Scientist: The binder covers the loose N-terminal stretch of an IPExxxVDY family protein from a Bacteroidota bacterium, plus a neighbouring patch of strands and acidic loops.

The target sequence is MVKKLQLDYEDDNEYYYLGISSSINDYQLVFDLNKHLNMNFRRVEAFRFSNNGEEFTYSLYTYIDDDNMVNYYLLANKDVSKRLIPQFKHIDFILIVEGEIIDEEVKTLARDIKKLSRVMLASQLSADNFDKIKGLRYEFDLHLEKVFQNM

The 90-residue minibinder starts as GVDPKVIEKYNEVKSKLLEVIGLLSPEKQEQVLAQEAAKAAEILAQVEEHYKGPGVSEDQIMEDFLENMAEYYQMRLDKMRKQLARMPNR

Predicted structure:
Amino acid sequence: MVKKLQLDYEDDNEYYYLGISSSINDYQLVFDLNKHLNMNFRRVEAFRFSNNGEEFTYSLYTYIDDDNMVNYYLLANKDVSKRLIPQFKHIDFILIVEGEIIDEEVKTLARDIKKLSRVMLASQLSADNFDKIKGLRYEFDLHLEKVFQNM
Amino acid sequence: GVDPKVIEKYNEVKSKLLEVIGLLSPEKQEQVLAQEAAKAAEILAQVEEHYKGPGVSEDQIMEDFLENMAEYYQMRLDKMRKQLARMPNR
Repeated sequence: MVKKLQLDYEDDNEYYYLGISSSINDYQLVFDLNKHLNMNFRRVEAFRFSNNGEEFTYSLYTYIDDDNMVNYYLLANKDVSKRLIPQFKHIDFILIVEGEIIDEEVKTLARDIKKLSRVMLASQLSADNFDKIKGLRYEFDLHLEKVFQNM
Repeated sequence: GVDPKVIEKYNEVKSKLLEVIGLLSPEKQEQVLAQEAAKAAEILAQVEEHYKGPGVSEDQIMEDFLENMAEYYQMRLDKMRKQLARMPNR
């Protein structure tokens, strides 16, 4: 008798990460994204994260594309002199993307962001550096749930 | 033959998923439907390879394919419904 096949299907909350290097302020980057890429980022409550007992605050903007079931989160990687993800030395902003999106769309998005005149670099990042920071993914997901509850 | 309860569950979940996919923009619908077709082909290939050999009927292969498809579609439906719940303008 042949053993019955059991395939494992999991619903995971996988994020894509794009690193953006730019010398402009967060609100200026948001203006460029909204104007030139036809997006609708809006400011939400900043993300607070504690390291060694000291709390830092990183600006956060969200764009909810309900027609395509894709959510975008623009997260600052620096508070004063403290980077949220130190391994991303030259990354000023992390664009986090989730939902019904495929690799080709993410690559196109990175290319489109790199074309913005005030952006120096835009490229996809490995999730490993975000995932290895203790508590970061959990605290970020919890923060997003609070943001969505207030919308 | 294939268990009628398996067929019924498969059709039910597939119908619900197609209804949710129908809420998307036309271009996204086309993309997602292509992804679903590619995944169905992948699952069928895995089921056929697993049961390659003597003593396995086409009915058993079809039944296991439909069971796996129903589980996959249920996962997709749950994921899309969770995303929709975050969109208060819908």

How are substitutions judged?

Colleague: Each variant is compared with the current lead, initially the starting design. All structures and effects come from computation, with nothing measured experimentally.

Scientist: What do V47A in helix 2 and R76Y in helix 3 do?

Colleague: The modelled interface deteriorates. In the lead, Val47 touches target Leu5 and Arg76 forms a salt bridge with target Glu100. Alanine is shorter and tyrosine uncharged, so either could matter, but the variant has no reliable placement.

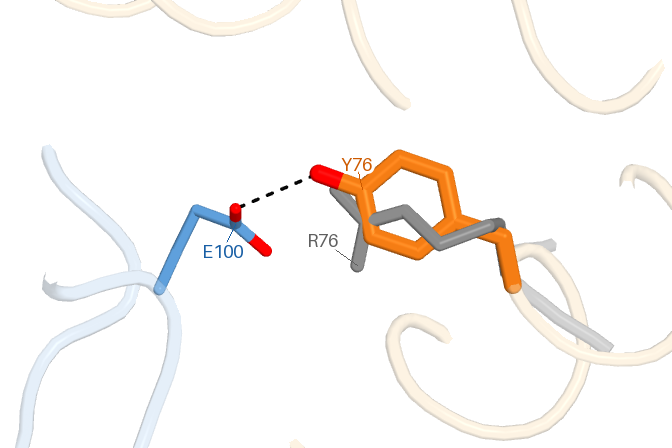
R76Y near target Glu100, with the old side chain gray, the new one orange and target residues blue. These views use one predicted model apiece and draw its polar contacts as dashes; the discussion ignores those that don't recur across predictions.

Scientist: And R76Y with L24M in the first loop and K79T in helix 3?

Colleague: The modelled interface deteriorates sharply, leaving the binder's position uncertain. Leu24 normally rests against target Asn68 and Met69, while Lys79 only grazes the target. Losing Arg76's charge is again a suspect, though it is not isolated.

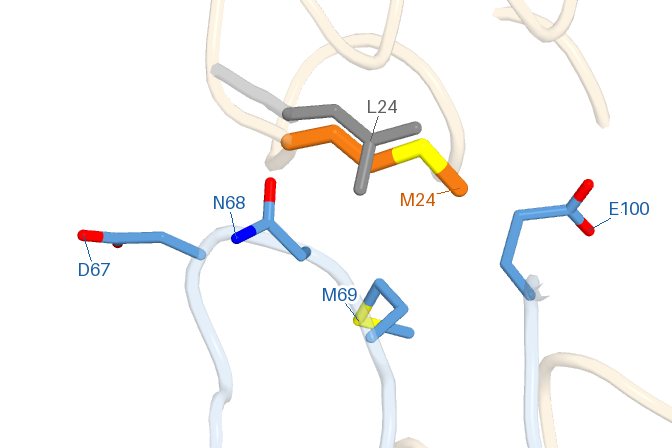
L24M beside target Asp67, Asn68, Met69 and Glu100.

Scientist: What about K79R and Q83R in helix 3, with M87R just beyond it?

Colleague: The modelled interface deteriorates. The arginines pair with target Asp12, Glu100 and Asp66, respectively, but positions 83 and 87 both leave target Met69, and binder Ser25 loses its hydrogen bonds. The new charge pairs apparently cannot offset those losses.

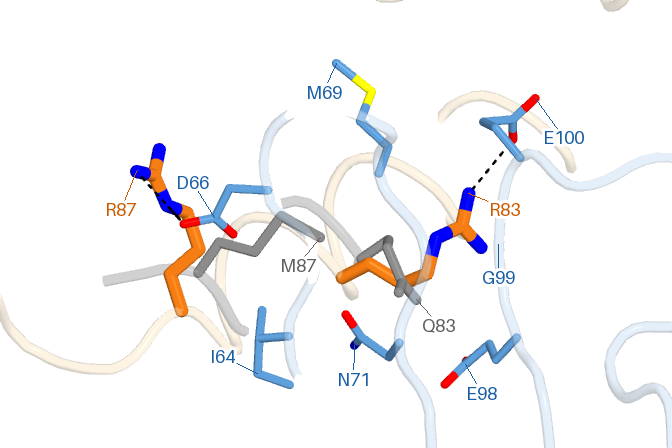
Q83R and M87R among target Ile64, Asp66, Met69, Glu98 and Glu100.

Scientist: Suppose we combine L24V with M75I in helix 3.

Colleague: That variant's modelled interface deteriorates, with no dependable pose. Valine may not reach target Asn68 and Met69 as leucine does, but replacing Met75, which lies against target Glu10 and Asp11, could also contribute.

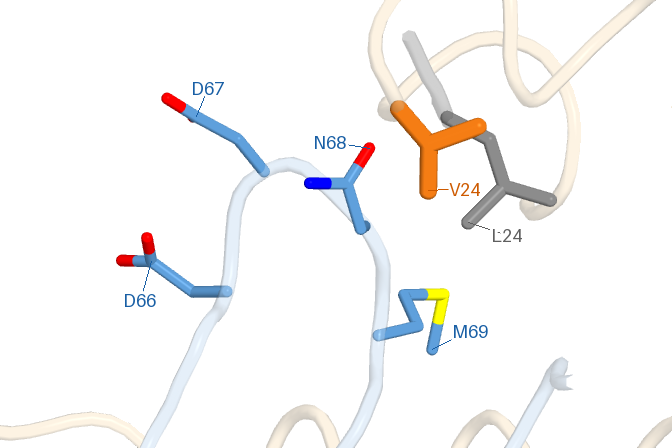
L24V near target Asp66, Asp67, Asn68 and Met69.

Scientist: How about Q83M, with P54A in the loop after helix 2?

Colleague: The modelled interface improves, and this becomes the current lead. Gln83 touched target Met69 and hydrogen-bonded to Asn71; Met83 spreads across target Met69, Val70, Asn71, Glu98 and Gly99. A flexible, nonpolar chain seems to suit that surface. Ala54 also reaches target Val2, where proline made no lasting contact, so either may help.

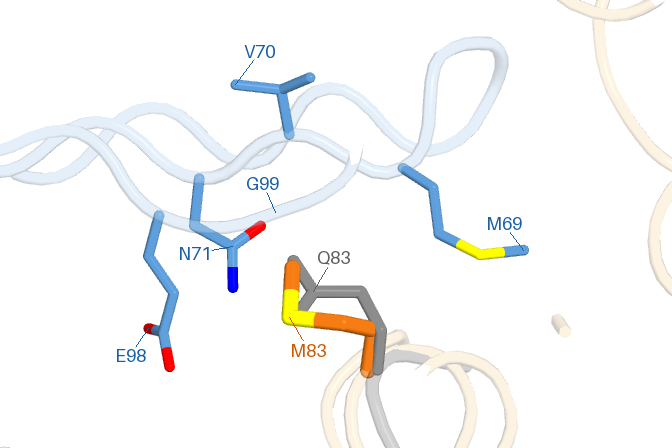
Q83M against target Met69, Val70, Asn71, Glu98 and Gly99.

Scientist: What happens with L24I and, in helix 3, L84F?

Colleague: The modelled interface deteriorates. Ile24 keeps target Met69 but loses target Asn68. Phe84 touches Met69 just as leucine did, while binder Met87 loses that contact. Perhaps side-chain shape matters here as well as hydrophobicity.

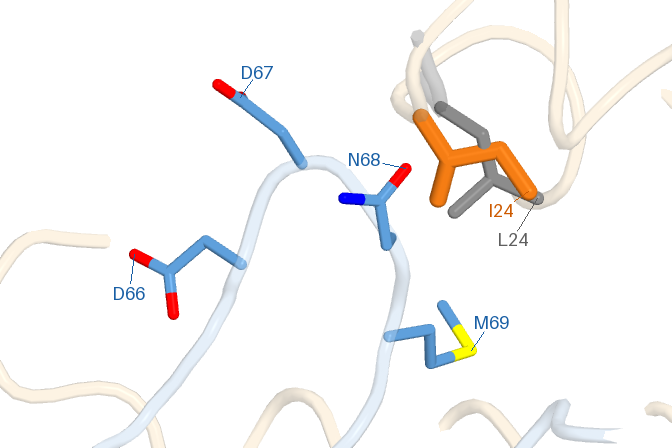
L24I beside target Asp66, Asp67, Asn68 and Met69.

Scientist: And L24I with M83D, plus K39M in helix 2?

Colleague: There is a large deterioration in the modelled interface, and no trustworthy pose. Lys39 only brushed target Tyr9. Aspartate would replace Met83's broad contact with a short, negative group near target Glu98, a plausible but unproven cause.

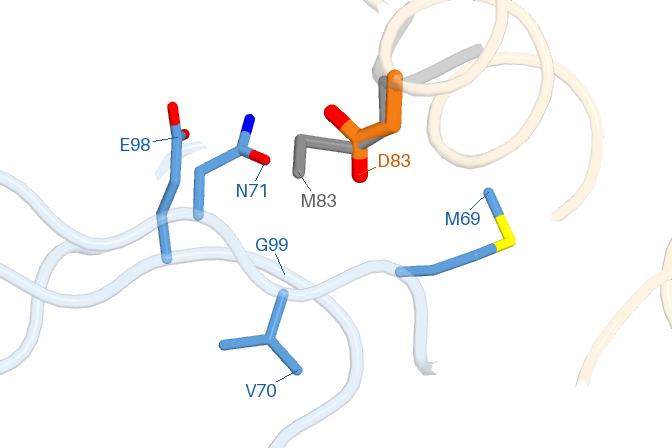
M83D near target Met69, Val70, Asn71, Glu98 and Gly99.

Scientist: Take K28E and I43V in helix 2, with N68S and M80Q in helix 3.

Colleague: The modelled interface deteriorates greatly, and the placement is unclear. Lys28 binds target Glu105 and the Glu100 backbone, so reversing its charge probably invites repulsion. The others also replace contact residues: Ile43 on target Leu7 and Tyr9, binder Asn68 on the target's Leu5 and Leu7 backbone, and Met80 on target Met69 and Glu100.

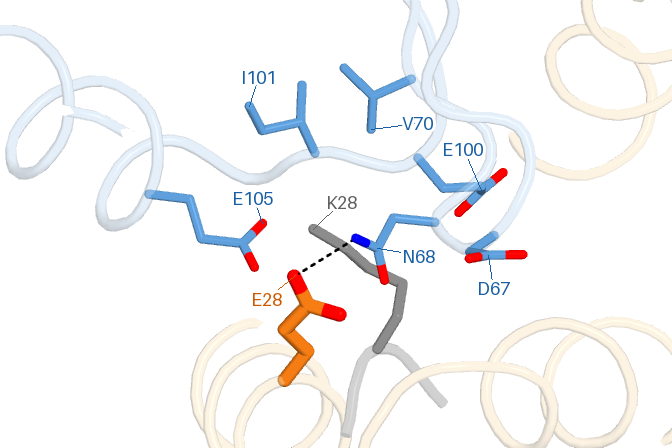
K28E near target Asn68, Glu100, Ile101 and Glu105.

Scientist: What of Q31A in helix 2, with Y72W and M75I in helix 3?

Colleague: The modelled interface deteriorates. Alanine gives up Gln31's contact with target Ile102 and its hydrogen bond to Glu105. Trp72 stays on target Tyr9 and Ile75 settles against it, evidently without making up the difference.

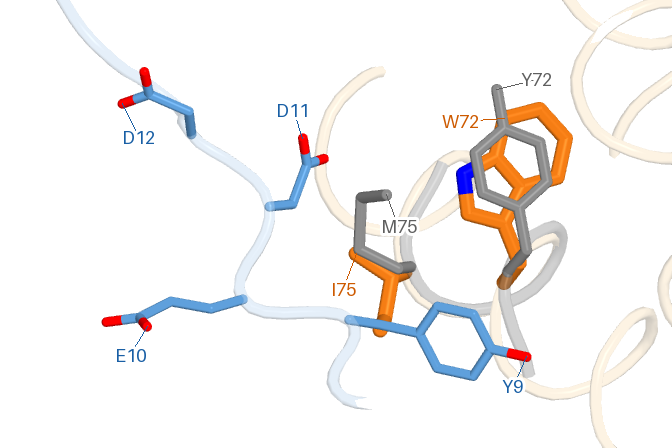
M75I and Y72W beside target Tyr9, Glu10, Asp11 and Asp12.

Scientist: And M83Q together with M87E?

Colleague: Here the modelled interface deteriorates. Gln83 hydrogen-bonds to the target's Met69 backbone but covers less surface than methionine. Glu87 loses Met69 and puts negative charge beside target Asp66, which is probably unfavorable.

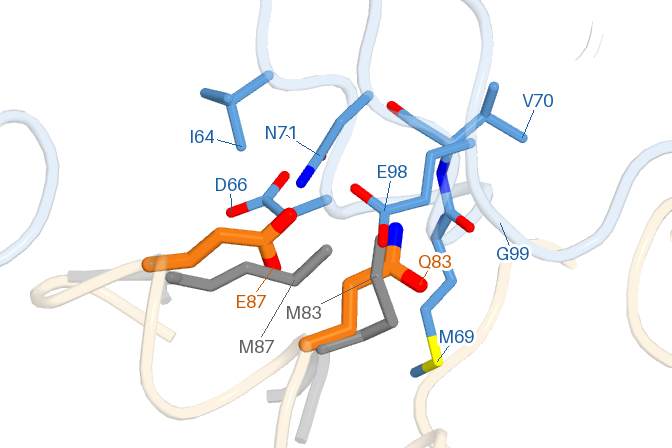
M83Q and M87E among target Ile64, Asp66, Met69, Asn71 and Glu98.

Scientist: What do M62R, D64N and E71G, all in helix 3, do?

Colleague: The modelled interface improves, making this the current lead. Asp64 touched target Lys4; Asn64 instead touches Leu5 and hydrogen-bonds to its backbone, which an amide can do as a donor. Binder Glu63 gains a salt bridge to Lys4, although Val47 and Tyr51 lose their Leu5 contacts. Position 62 stays clear of the target, and Gly71 largely gives up target Tyr9. Asn64 is a plausible contributor, but is not tested alone.

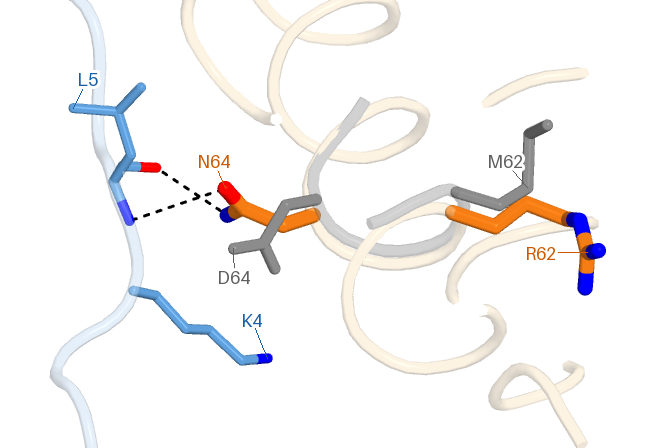
D64N and M62R, shown with target Lys4 and Leu5.

Scientist: How about K28Y, with Q60F in helix 3 and R90D at the C-terminus?

Colleague: The modelled interface deteriorates substantially. Tyr28 still touches target Asn68 and Glu105, but lysine's salt bridge and backbone hydrogen bond are gone, possibly the main cost. Phe60 newly reaches target Val2 and Lys4, while binder Ala54 loses Val2. Asp90 drops a faint contact with target Asp66.

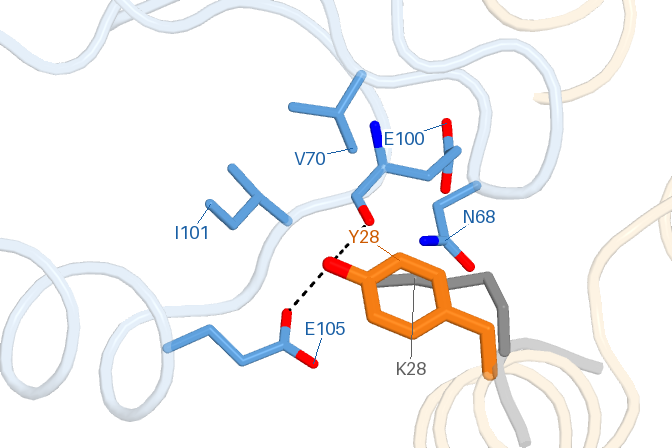
K28Y near target Asn68, Glu100, Ile101 and Glu105.

Scientist: Consider V20F in helix 1 with M75L, K79E and M83H.

Colleague: The deterioration in the modelled interface is large. Phe20 gains fuller contact with target Met69, and Leu75 adds target Asp11 to Tyr9. However, Glu79 exchanges a salt bridge with target Asp12 for a backbone hydrogen bond and sits near the like-charged Asp11. His83 loses target Glu98 and Gly99. Repulsion and reduced coverage may both count.

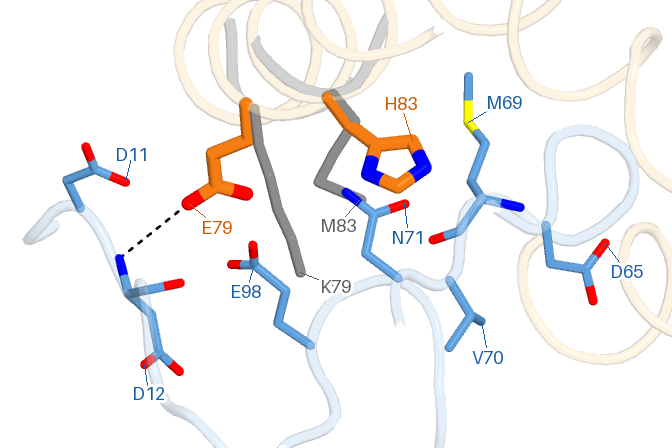
M83H and K79E among target Asp11, Asp12, Met69, Asn71 and Glu98.

Scientist: And V20D with R76P?

Colleague: The modelled interface deteriorates severely, with no reliable docking. Proline cannot keep Arg76's salt bridge to target Glu100 and may disrupt helix 3. Aspartate also puts charge where Val20 skimmed the nonpolar target Met69.

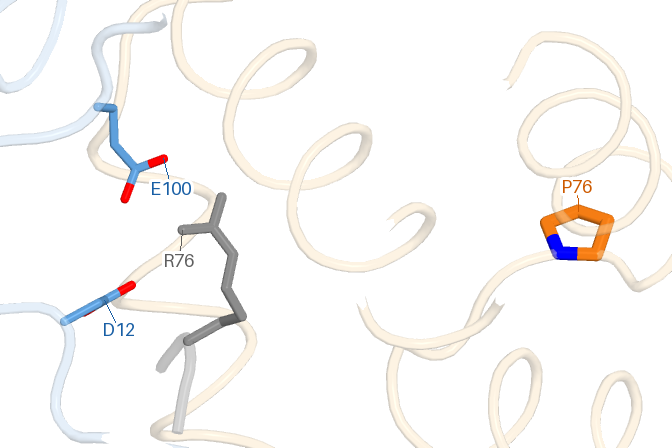
R76P near target Asp12 and Glu100, with the variant laid onto the earlier design's pose.

Scientist: What about E8A in helix 1, Q35M in helix 2, and N68L and K82M in helix 3?

Colleague: The modelled interface improves, so this becomes the current lead. Binder Asn68 hydrogen-bonded to the target's Leu5 and Leu7 backbone. Leu68 instead lies along target Leu5, Gln6 and Leu7, with a backbone hydrogen bond to Tyr9, suggesting that this stretch welcomes nonpolar bulk. Met82 replaces a hydrogen bond to target Asn13 with side-chain packing. Position 8 remains off the interface and position 35 still just grazes target Ile102. No substitution can take sole credit.

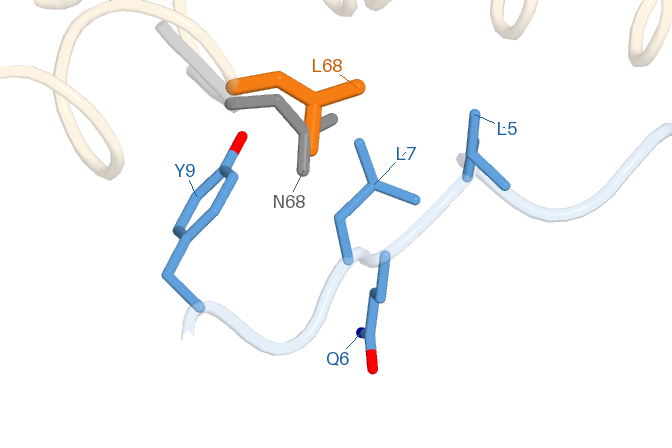
N68L against target Leu5, Gln6, Leu7 and Tyr9.

Scientist: Which design is best overall?

Colleague: That last variant, whose modelled interface is confidently placed and much improved over the start. It carries E8A, Q35M, P54A, M62R, D64N, N68L, E71G, K82M and Q83M.

Its sequence is GVDPKVIAKYNEVKSKLLEVIGLLSPEKQEQVLAMEAAKAAEILAQVEEHYKGAGVSEDQIRENFLELMAGYYQMRLDKMRMMLARMPNR

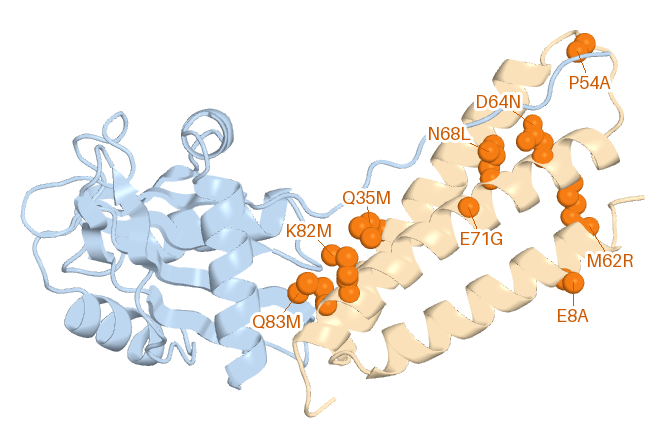
The whole final complex, with the target pale blue, the binder pale orange and side chains that differ from the start as orange spheres.

Scientist: So what does this target want from a binder?

Colleague: The predictions favor nonpolar cover for target Met69, from binder Leu24, Met80, Met83, Leu84 and Met87. Along the target's N-terminal stretch they favor Ile43, Ala54, Leu68 and Tyr72 for packing, His50 and Asn64 for backbone hydrogen bonds, and acidic Glu63 and Glu67 opposite target Lys4.

Facing the target's glutamates, they favor positive Lys28, Arg76, Lys79 and Arg86, with Gln31 as a hydrogen-bond donor. Since substitutions always come in groups, each preference is an inference. The predictions argue against acidic residues at binder positions 28, 79, 83 and 87, against replacing Leu24 or Arg76, and against giving up contact with target Met69 for extra salt bridges.